Client: The target is a DUF6389 family protein, with this sequence: MDRDAYLPALRRILDTRAADVTARLRRVAEVAAGPDAARVQGIVVDVFPDQDGEGTFDVWARFEGPDLFVLNKPIDDVRHLFGVVHTEDGLEPAVPEPDGGGTGFDPAEAIVEVVTAWIEEIWVSVGSTVPLEVVHSGD

The starting minibinder is: MSEEERERLRAAMVLIIIFESVMAGRIIPAEVYKKIEEEFAKIKDPEELKRRVREILEEADRAQ

Here is the predicted structure of the unmutated complex.
């Protein structure tokens, strides 16, 4: 699958999870406005593409701020926004597999691009004033 | 990679390790979080830090 086909295919899979991820990010926004609001400096969404170029990745949210690990405790149960696992029947969810053999593109860059746009659109819909940044992590 | 980017990556990795414990059904007391914060400030090598955080969490789990 070339890059121009890959990006929309990945986005379609992400969109099937948009309701769940929106709910998780609304919970994150709610906690950020709660008792610890003065300590929450921002939200980072980490994208961890796999090292093998198979098109798997994980997406995690976290707060930045003082007392970092205590600060994140109230959202520990909702921080894993998206992940892909290998099963006997293939990938779950069935994200598209990149084709690096013929035309070559960097799957990690493509994943980060699509996920960034997706998360930013969701964050707009959540309507929080807390800054959010999506980052490529694990390089 | 900038020092800020390195610190963010270290923080992200520790938070994932904590998540793994939470998803395994462990309740992590606030004092254990504080100990992890102390080690995070001391240990800059990411592999050493991850190993130490896992030790702390395993010790806390055994105490429960």
């Amino acid at each position: 699958m070339d890059r121009d086909a890959y990006l929309p295919a990945l986005r379609r899979i992400l969109d099937t999870r948009a309701a769940d991820v929106t709910a998780r990010l609304r919970r994150v926004a709610e906690v950020a406005a709660g008792p610890d609001a003065a300590r929450v400096q921002g939200i980072v969404v980490d994208v961890f593409p796999d090292q093998d170029g198979e098109g798997t990745f994980d997406v995690w949210a976290r707060f930045e701020g003082p007392d970092l690990f205590v600060l994140n405790k109230p959202i520990d149960d909702v921080r894993h926004l998206f992940g892909v696992v290998h099963t006997e029947d293939g990938l779950e969810p069935a994200v598209p597999e990149p084709d690096g053999g013929g035309t070559g593109f960097d799957p990690a860059e493509a994943i980060v691009e699509v996920v960034t746009a997706w998360i930013e659109e969701i964050w707009v819909s959540v309507g929080s004033t807390v800054p959010l940044e999506v980052v490529h992590s694990g390089d | 990679m900038s020092e800020e980017e390195r610190e963010r990556l270290r923080a992200a990795m520790v938070l994932i390790i904590i998540f793994e414990s939470v998803m395994a059904g462990r309740i992590i007391p606030a004092e254990v979080y504080k100990k992890i914060e102390e080690e995070f400030a001391k240990i800059k090598d990411p592999e050493e830090l991850k190993r130490r955080v896992r030790e702390i969490l395993e010790e806390a789990d055994r105490a429960q």

Consultant: All structures and binding effects discussed here are computed predictions, not experimental findings.

Client: The first mutant is F19D/I28K. Binder F19 rests against target W60 and H80, and binder I28 has a backbone hydrogen bond to target K73. Should we consider this a downgrade?

Consultant: No, it is predicted to be essentially a lateral move, so the starting sequence remains our working design. K28 keeps the backbone bond. D19 still touches W60, loses H80 and forms a salt bridge with target R79, but sits near the like-charged target D76. These gains and costs may cancel.

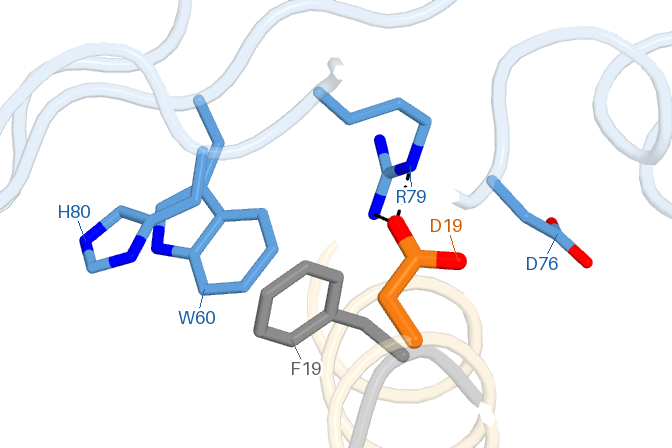
F19D beside target W60, D76, R79 and H80, with the old side chain gray, the new one orange and target residues blue. Here and below, any dashes link polar atoms that lie close in one sampled model; only those that persist from model to model count as bonds in the text.

Client: I36 and F40, in the binder's second helix, both lean on target F69. With I36Q/F40L, would the complex be more or less stable?

Consultant: Far less stable, by prediction, with no reliable placement of the binder. A polar glutamine and a smaller leucine probably make a poorer hydrophobic cover for F69, though this mutant cannot separate their effects.

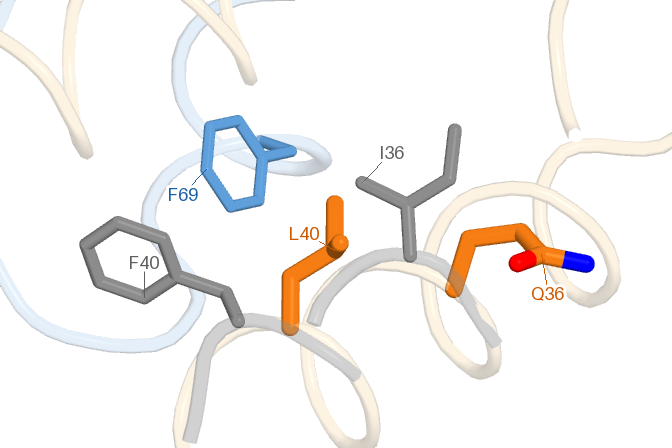
I36Q/F40L overlaid on the working design's pose, beside target F69.

Client: Predict the outcome of I28T on complex formation. This is the binder loop residue whose backbone bonds to target K73.

Consultant: Complex formation is predicted to be strongly disfavored, and the binding geometry becomes uncertain. The contacts don't explain this, since threonine could make the same backbone bond and lysine is tolerated here alongside F19D.

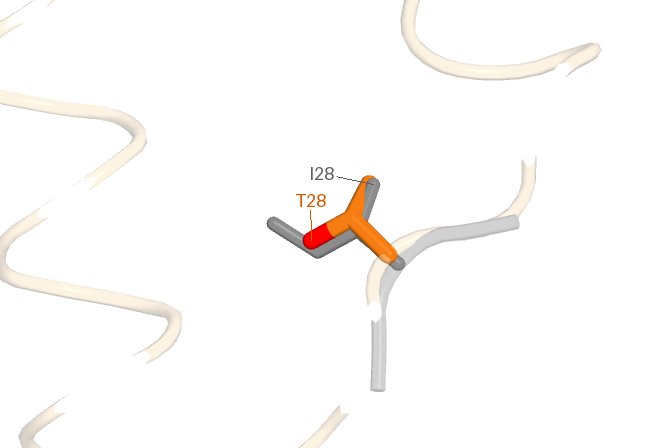
I28T overlaid on the working design's pose, with no target residue near enough to draw.

Client: In the binder's first helix, F19 lies against target W60 and H80, while M23 only grazes target D77. I'm worried F19L/M23V might wreck binding. Should I be?

Consultant: Yes, binding is predicted to worsen greatly, and no dependable arrangement emerges. Losing the ring is an incomplete explanation, because the mutant carrying D19 holds up without it. Leucine may fit poorly, or the beta-branched valine may weaken the helix.

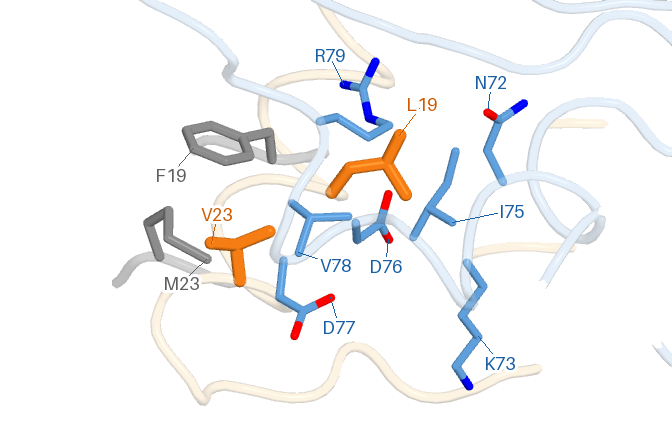
F19L/M23V overlaid on the working design's pose, near target residues including N72, D76, D77 and R79.

Client: Binder E37 touches target F69 and D67, whose negative charge it shares. Is E37K a downgrade from the working design?

Consultant: Yes, a predicted downgrade. K37 does form a salt bridge with D67, but it gives up F69. Elsewhere, binder V22 leaves target D76 and binder I28 loses its bond to target K73. The better charge match apparently fails to repay the lost packing.

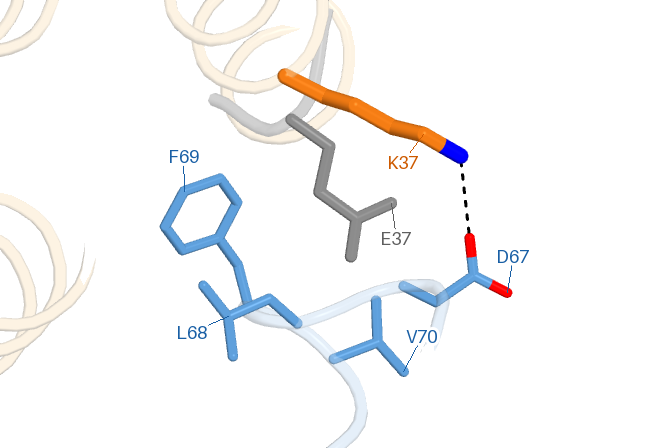
E37K with target D67, L68, F69 and V70.

Client: Binder Y33 nestles against target F69, V70 and K73 and hydrogen-bonds to D76. Its neighbor K34 also touches V70. Would Y33Q/K34R make the complex more or less stable?

Consultant: Less stable in the prediction, with a placement too uncertain to read new contacts from. Arginine preserves the charge at 34, so I suspect the loss of tyrosine's broad ring, although neither mutation is isolated.

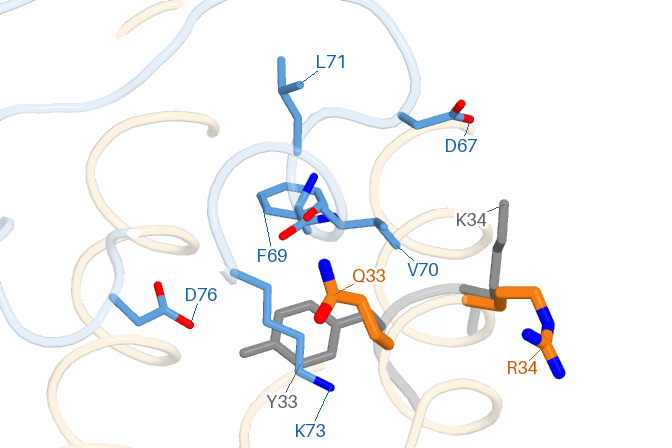
Y33Q/K34R overlaid on the working design's pose, near target residues including F69, V70, K73 and D76.

Client: What does I36Q alone do to complex formation? It replaces the binder isoleucine against target F69 and leaves binder F40 intact.

Consultant: Complex formation is predicted to be strongly disfavored, again without a trustworthy bound structure. I36Q is therefore damaging even without F40L. The likely reason is that an amide pays to shed its water, and a phenyl ring offers little in return.

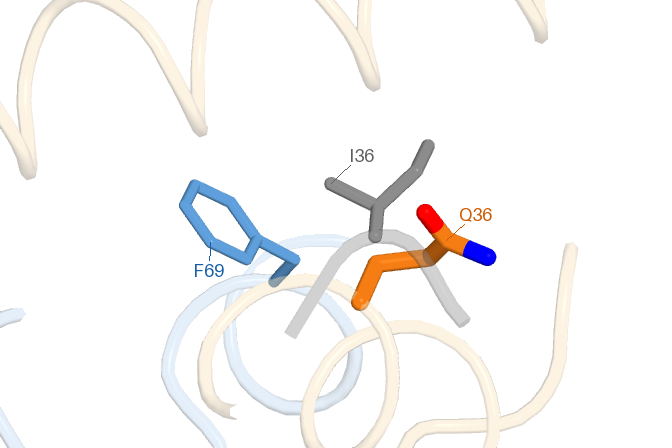
I36Q overlaid on the working design's pose, beside target F69.

Client: Binder A11 hardly reaches target L68 and F69, and binder F19 sits on target W60 and H80. Should I worry that A11I/F19H might wreck binding?

Consultant: No, it is predicted to enhance binding, and this mutant becomes the working design. I11 reaches target R62 and L68, while H19 keeps W60 and hydrogen-bonds to the backbone of target D76. Binder A12 loses R62, and binder V22 shifts from target D76 to D77. The added packing, the new hydrogen bond or both could be responsible.

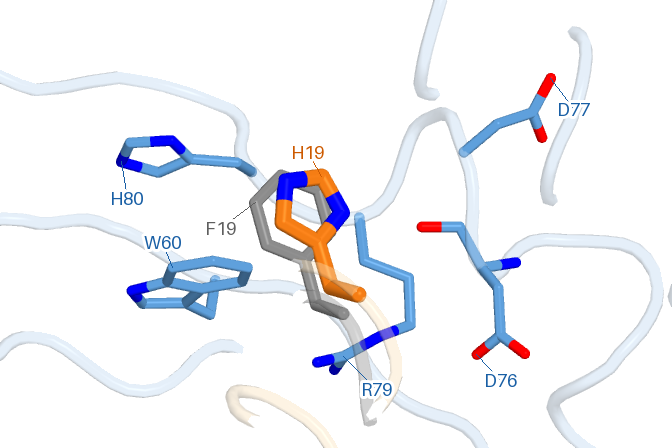
F19H with target W60, D76, D77, R79 and H80.

Client: A30, in the binder's second helix, just brushes target V70. Should A30D count as a downgrade?

Consultant: No, a predicted upgrade, and it joins the working design. D30 forms a salt bridge with target K73. As the only mutation it earns the credit, probably because it adds a charge pair where alanine contributes little, and sacrifices no packing.

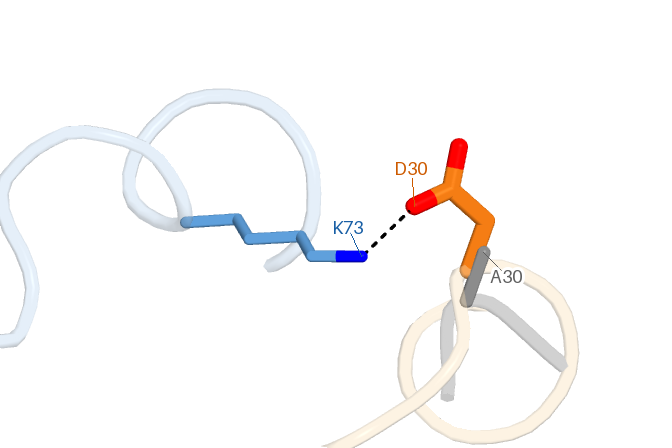
A30D with target K73.

Client: Consider R8Y/L9Q/I11Y/E37L. Binder R8 lies near the like-charged target R62, and L9 skims target F48 and G138. Binder I11 contacts target R62 and L68, and E37 contacts target D67 and F69. Would the complex be more or less stable?

Consultant: Much less stable, as modelled, and the binder finds no convincing position. Two bulky tyrosines might crowd the surface around R62 and L68, but the blame cannot be assigned among four mutations.

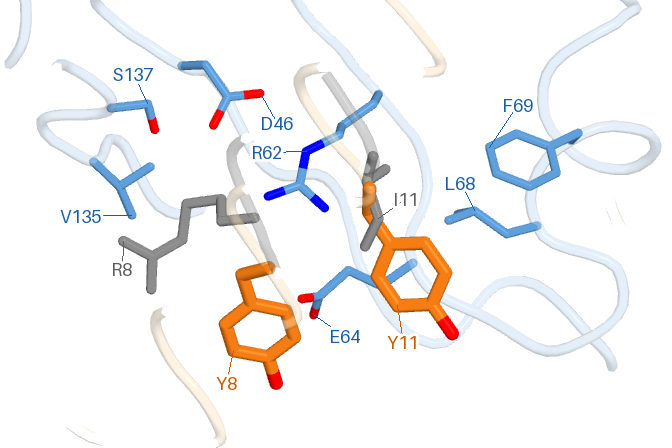
R8Y/I11Y with target residues including R62, E64, L68 and F69.

Client: Predict how L15E/Y33I affects complex formation. Binder L15 sits among target R62, F69, N72 and R79, with a backbone bond to R79. Binder Y33 covers target F69, V70 and K73 and bonds to D76.

Consultant: It is predicted to be heavily disfavored. E15 keeps F69 and forms a salt bridge with R79, but loses R62, N72 and the backbone bond. I33 retains only F69 and V70, and binder M23 leaves target D77. Burying a charge at 15 and shortening the side chain at 33 could both be costly.

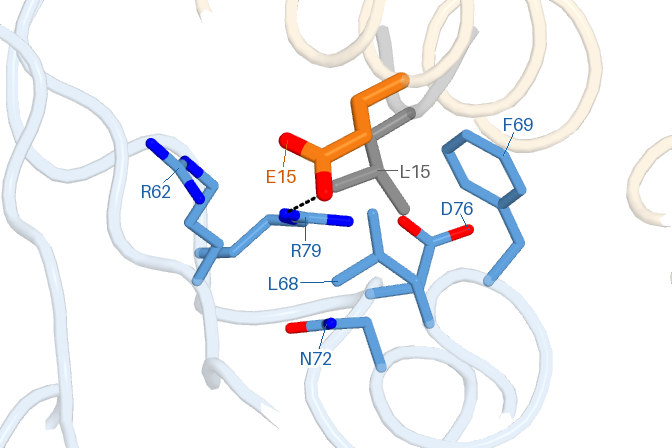
L15E with target R62, L68, F69, N72, D76 and R79.

Client: I'm worried about I11M/Y33F/E37Q/F40R. Binder I11 touches target R62 and L68. The other three all meet target F69, with Y33 also bonding to target D76 and E37 touching target D67. Might this wreck binding?

Consultant: Yes, binding is predicted to worsen sharply. M11 keeps only L68, F33 lacks the hydroxyl for D76, and binder I28 loses its bond to target K73, though binder H19 gains contact with D76. Positions 33, 37 and 40 all still touch F69, but a charged arginine may be a poor substitute for phenylalanine there. That is one suspect among several.

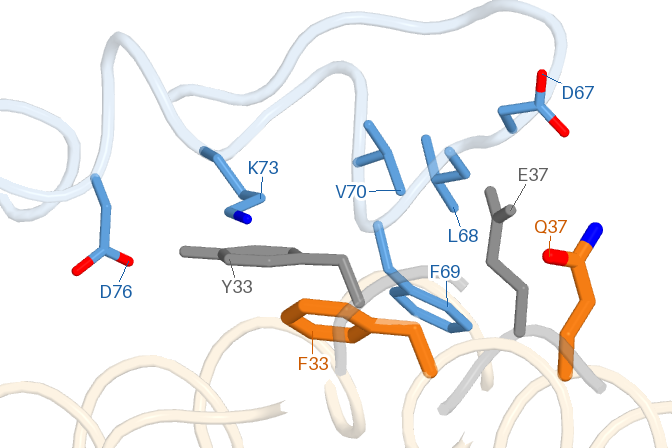
Y33F/E37Q with target D67, L68, F69, V70, K73 and D76.

Client: Now take L9H/I11A/H19W/E37F. Binder L9 skims target F48 and G138, and I11 meets target R62 and L68. Binder H19 touches target W60 and bonds to the D76 backbone, while E37 lies against target D67 and F69. Is this a downgrade?

Consultant: No, it is predicted to be an upgrade, and all four mutations enter the working design. H9 hydrogen-bonds to the backbone of target S137, and A11 still touches L68. W19 spans target W60, D76 and H80 while keeping the backbone bond, and F37 rests on F69 with no charge to repel D67. Binder A12 regains R62 and binder L15 gains L68, although some contacts go, including the loop's bond to target K73. Tryptophan plausibly combines phenylalanine's packing with histidine's hydrogen bonding, but this mutant cannot apportion the credit.

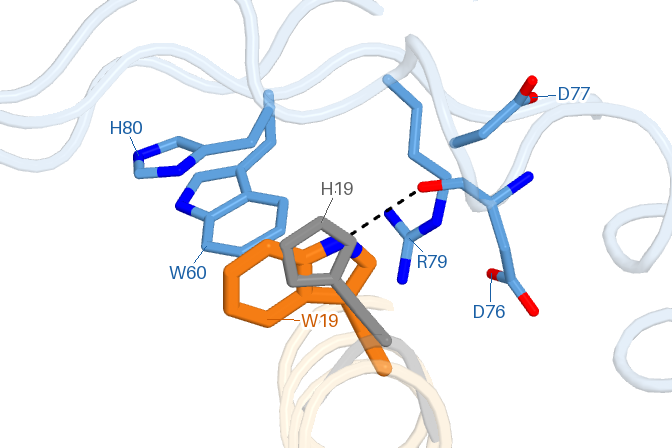
H19W with target W60, D76, D77, R79 and H80.

Client: If F37E puts glutamate back in place of the binder ring against target F69, is the complex more or less stable?

Consultant: About equally stable, by prediction, so the working design keeps F37. E37 is again close to the negative target D67, yet still contacts F69. This suggests that the repulsion is minor and that the preceding gain comes mainly from the other mutations.

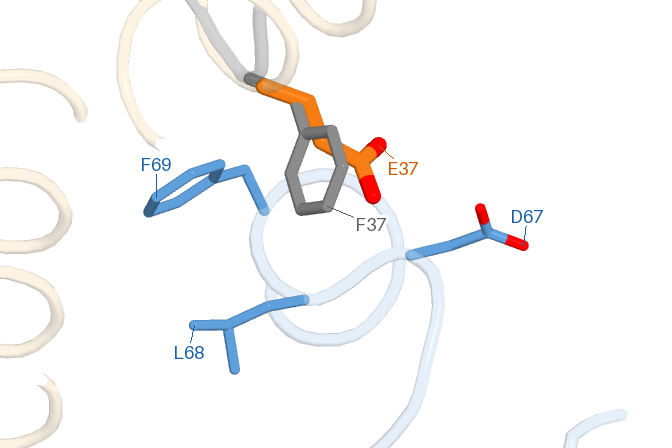
F37E with target D67, L68 and F69.

Client: Binder W19 covers target W60, D76 and H80 and bonds to the D76 backbone. What do you predict for complex formation with W19D?

Consultant: It is predicted to be disfavored. D19 touches W60 and D76 and forms a salt bridge with target R79, but loses H80 and the backbone bond and puts like charges together at D76. Aspartate roughly matches phenylalanine in the first mutant, alongside I28K. Tryptophan seems to set a higher bar by offering both a ring and a hydrogen bond donor.

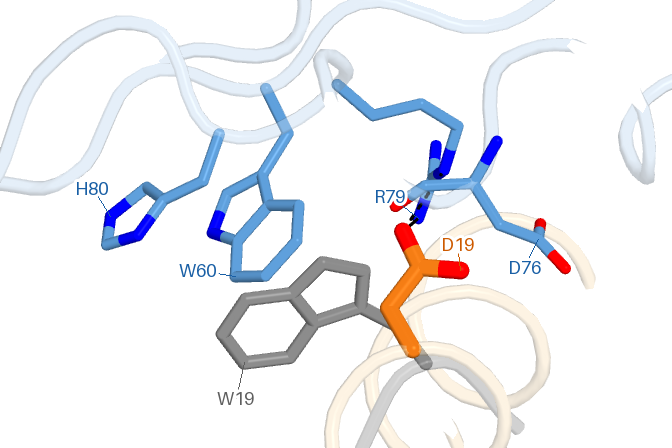
W19D with target W60, D76, R79 and H80.

Client: Binder R8 now forms salt bridges with target E64 and E133. Binder A11, M13 and F40 touch target L68, F48 and F69, respectively. Should I fear for binding with R8M/A11L/M13S/F40I?

Consultant: Yes, predicted binding is far worse, with no credible docked arrangement. Methionine cannot make those salt bridges, serine offers F48 little surface, and isoleucine reshapes the cover over F69. Any of these, or the extra bulk at 11, could contribute.

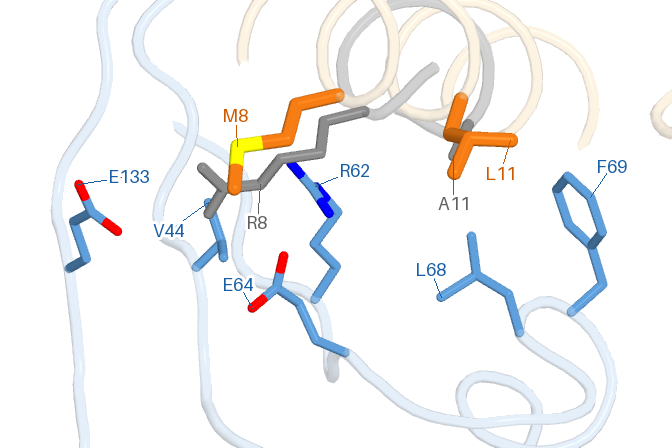
R8M/A11L with target V44, R62, E64, L68, F69 and E133.

Client: Binder V14 touches target F69, and binder I16 lies against target F48 and W60. Would you call V14I/I16F a downgrade?

Consultant: Yes, a large predicted downgrade. I14 keeps F69, but F16 holds only W60. Binder M13 also loses F48, and binder A12 and L15 lose target R62 and L68, respectively, while contacts return at target K73, D76 and R79. The larger side chains may tilt the first helix away from F48, even though both are hydrophobic.

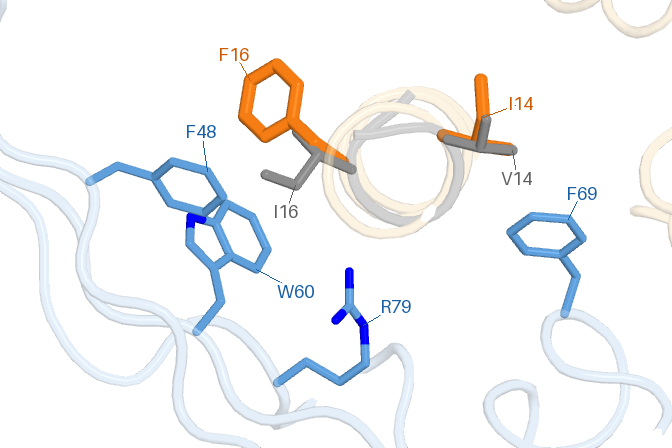
V14I/I16F with target F48, W60, F69 and R79.

Client: Which design ranks best overall?

Consultant: The working design, which differs from the start by L9H/F19W/A30D/E37F. It is predicted to bind far better, and its modelled interface is confident. Its sequence is: MSEEERERHRAAMVLIIIWESVMAGRIIPDEVYKKIFEEFAKIKDPEELKRRVREILEEADRAQ

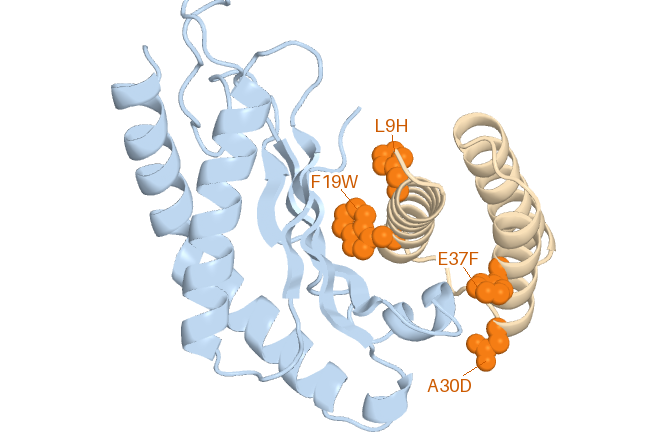
The whole final complex, with the target pale blue, the binder pale orange and side chains that differ from the start as orange spheres.

Client: What does this target want from a binder?

Consultant: The predictions favor a close hydrophobic enclosure of target F69, built from binder V14, L15, I18, Y33, I36 and F40. The clearest evidence is for keeping 36 nonpolar, while nearby 37 accepts phenylalanine or glutamate. A second patch sets binder M13 and I16 against target F48, with I16 also reaching W60.

Around that core, they favor a large ring that can donate a hydrogen bond at binder position 19, facing target W60, D76 and H80, and an acid at 30 to pair with target K73. The best design also has binder R8 pairing with target E64 and E133, and binder H9 bonding to target S137, though neither is tested alone.

They argue against glutamine at 36, threonine at 28 and lysine at 37. With less certainty, since the mutations come in groups, they also disfavor charges at 15 or 40, losing the ring at 33 and extra bulk at 14 and 16. A new salt bridge is predicted to help where it adds to the existing packing, and shows no benefit in the mutants that trade packing away for it.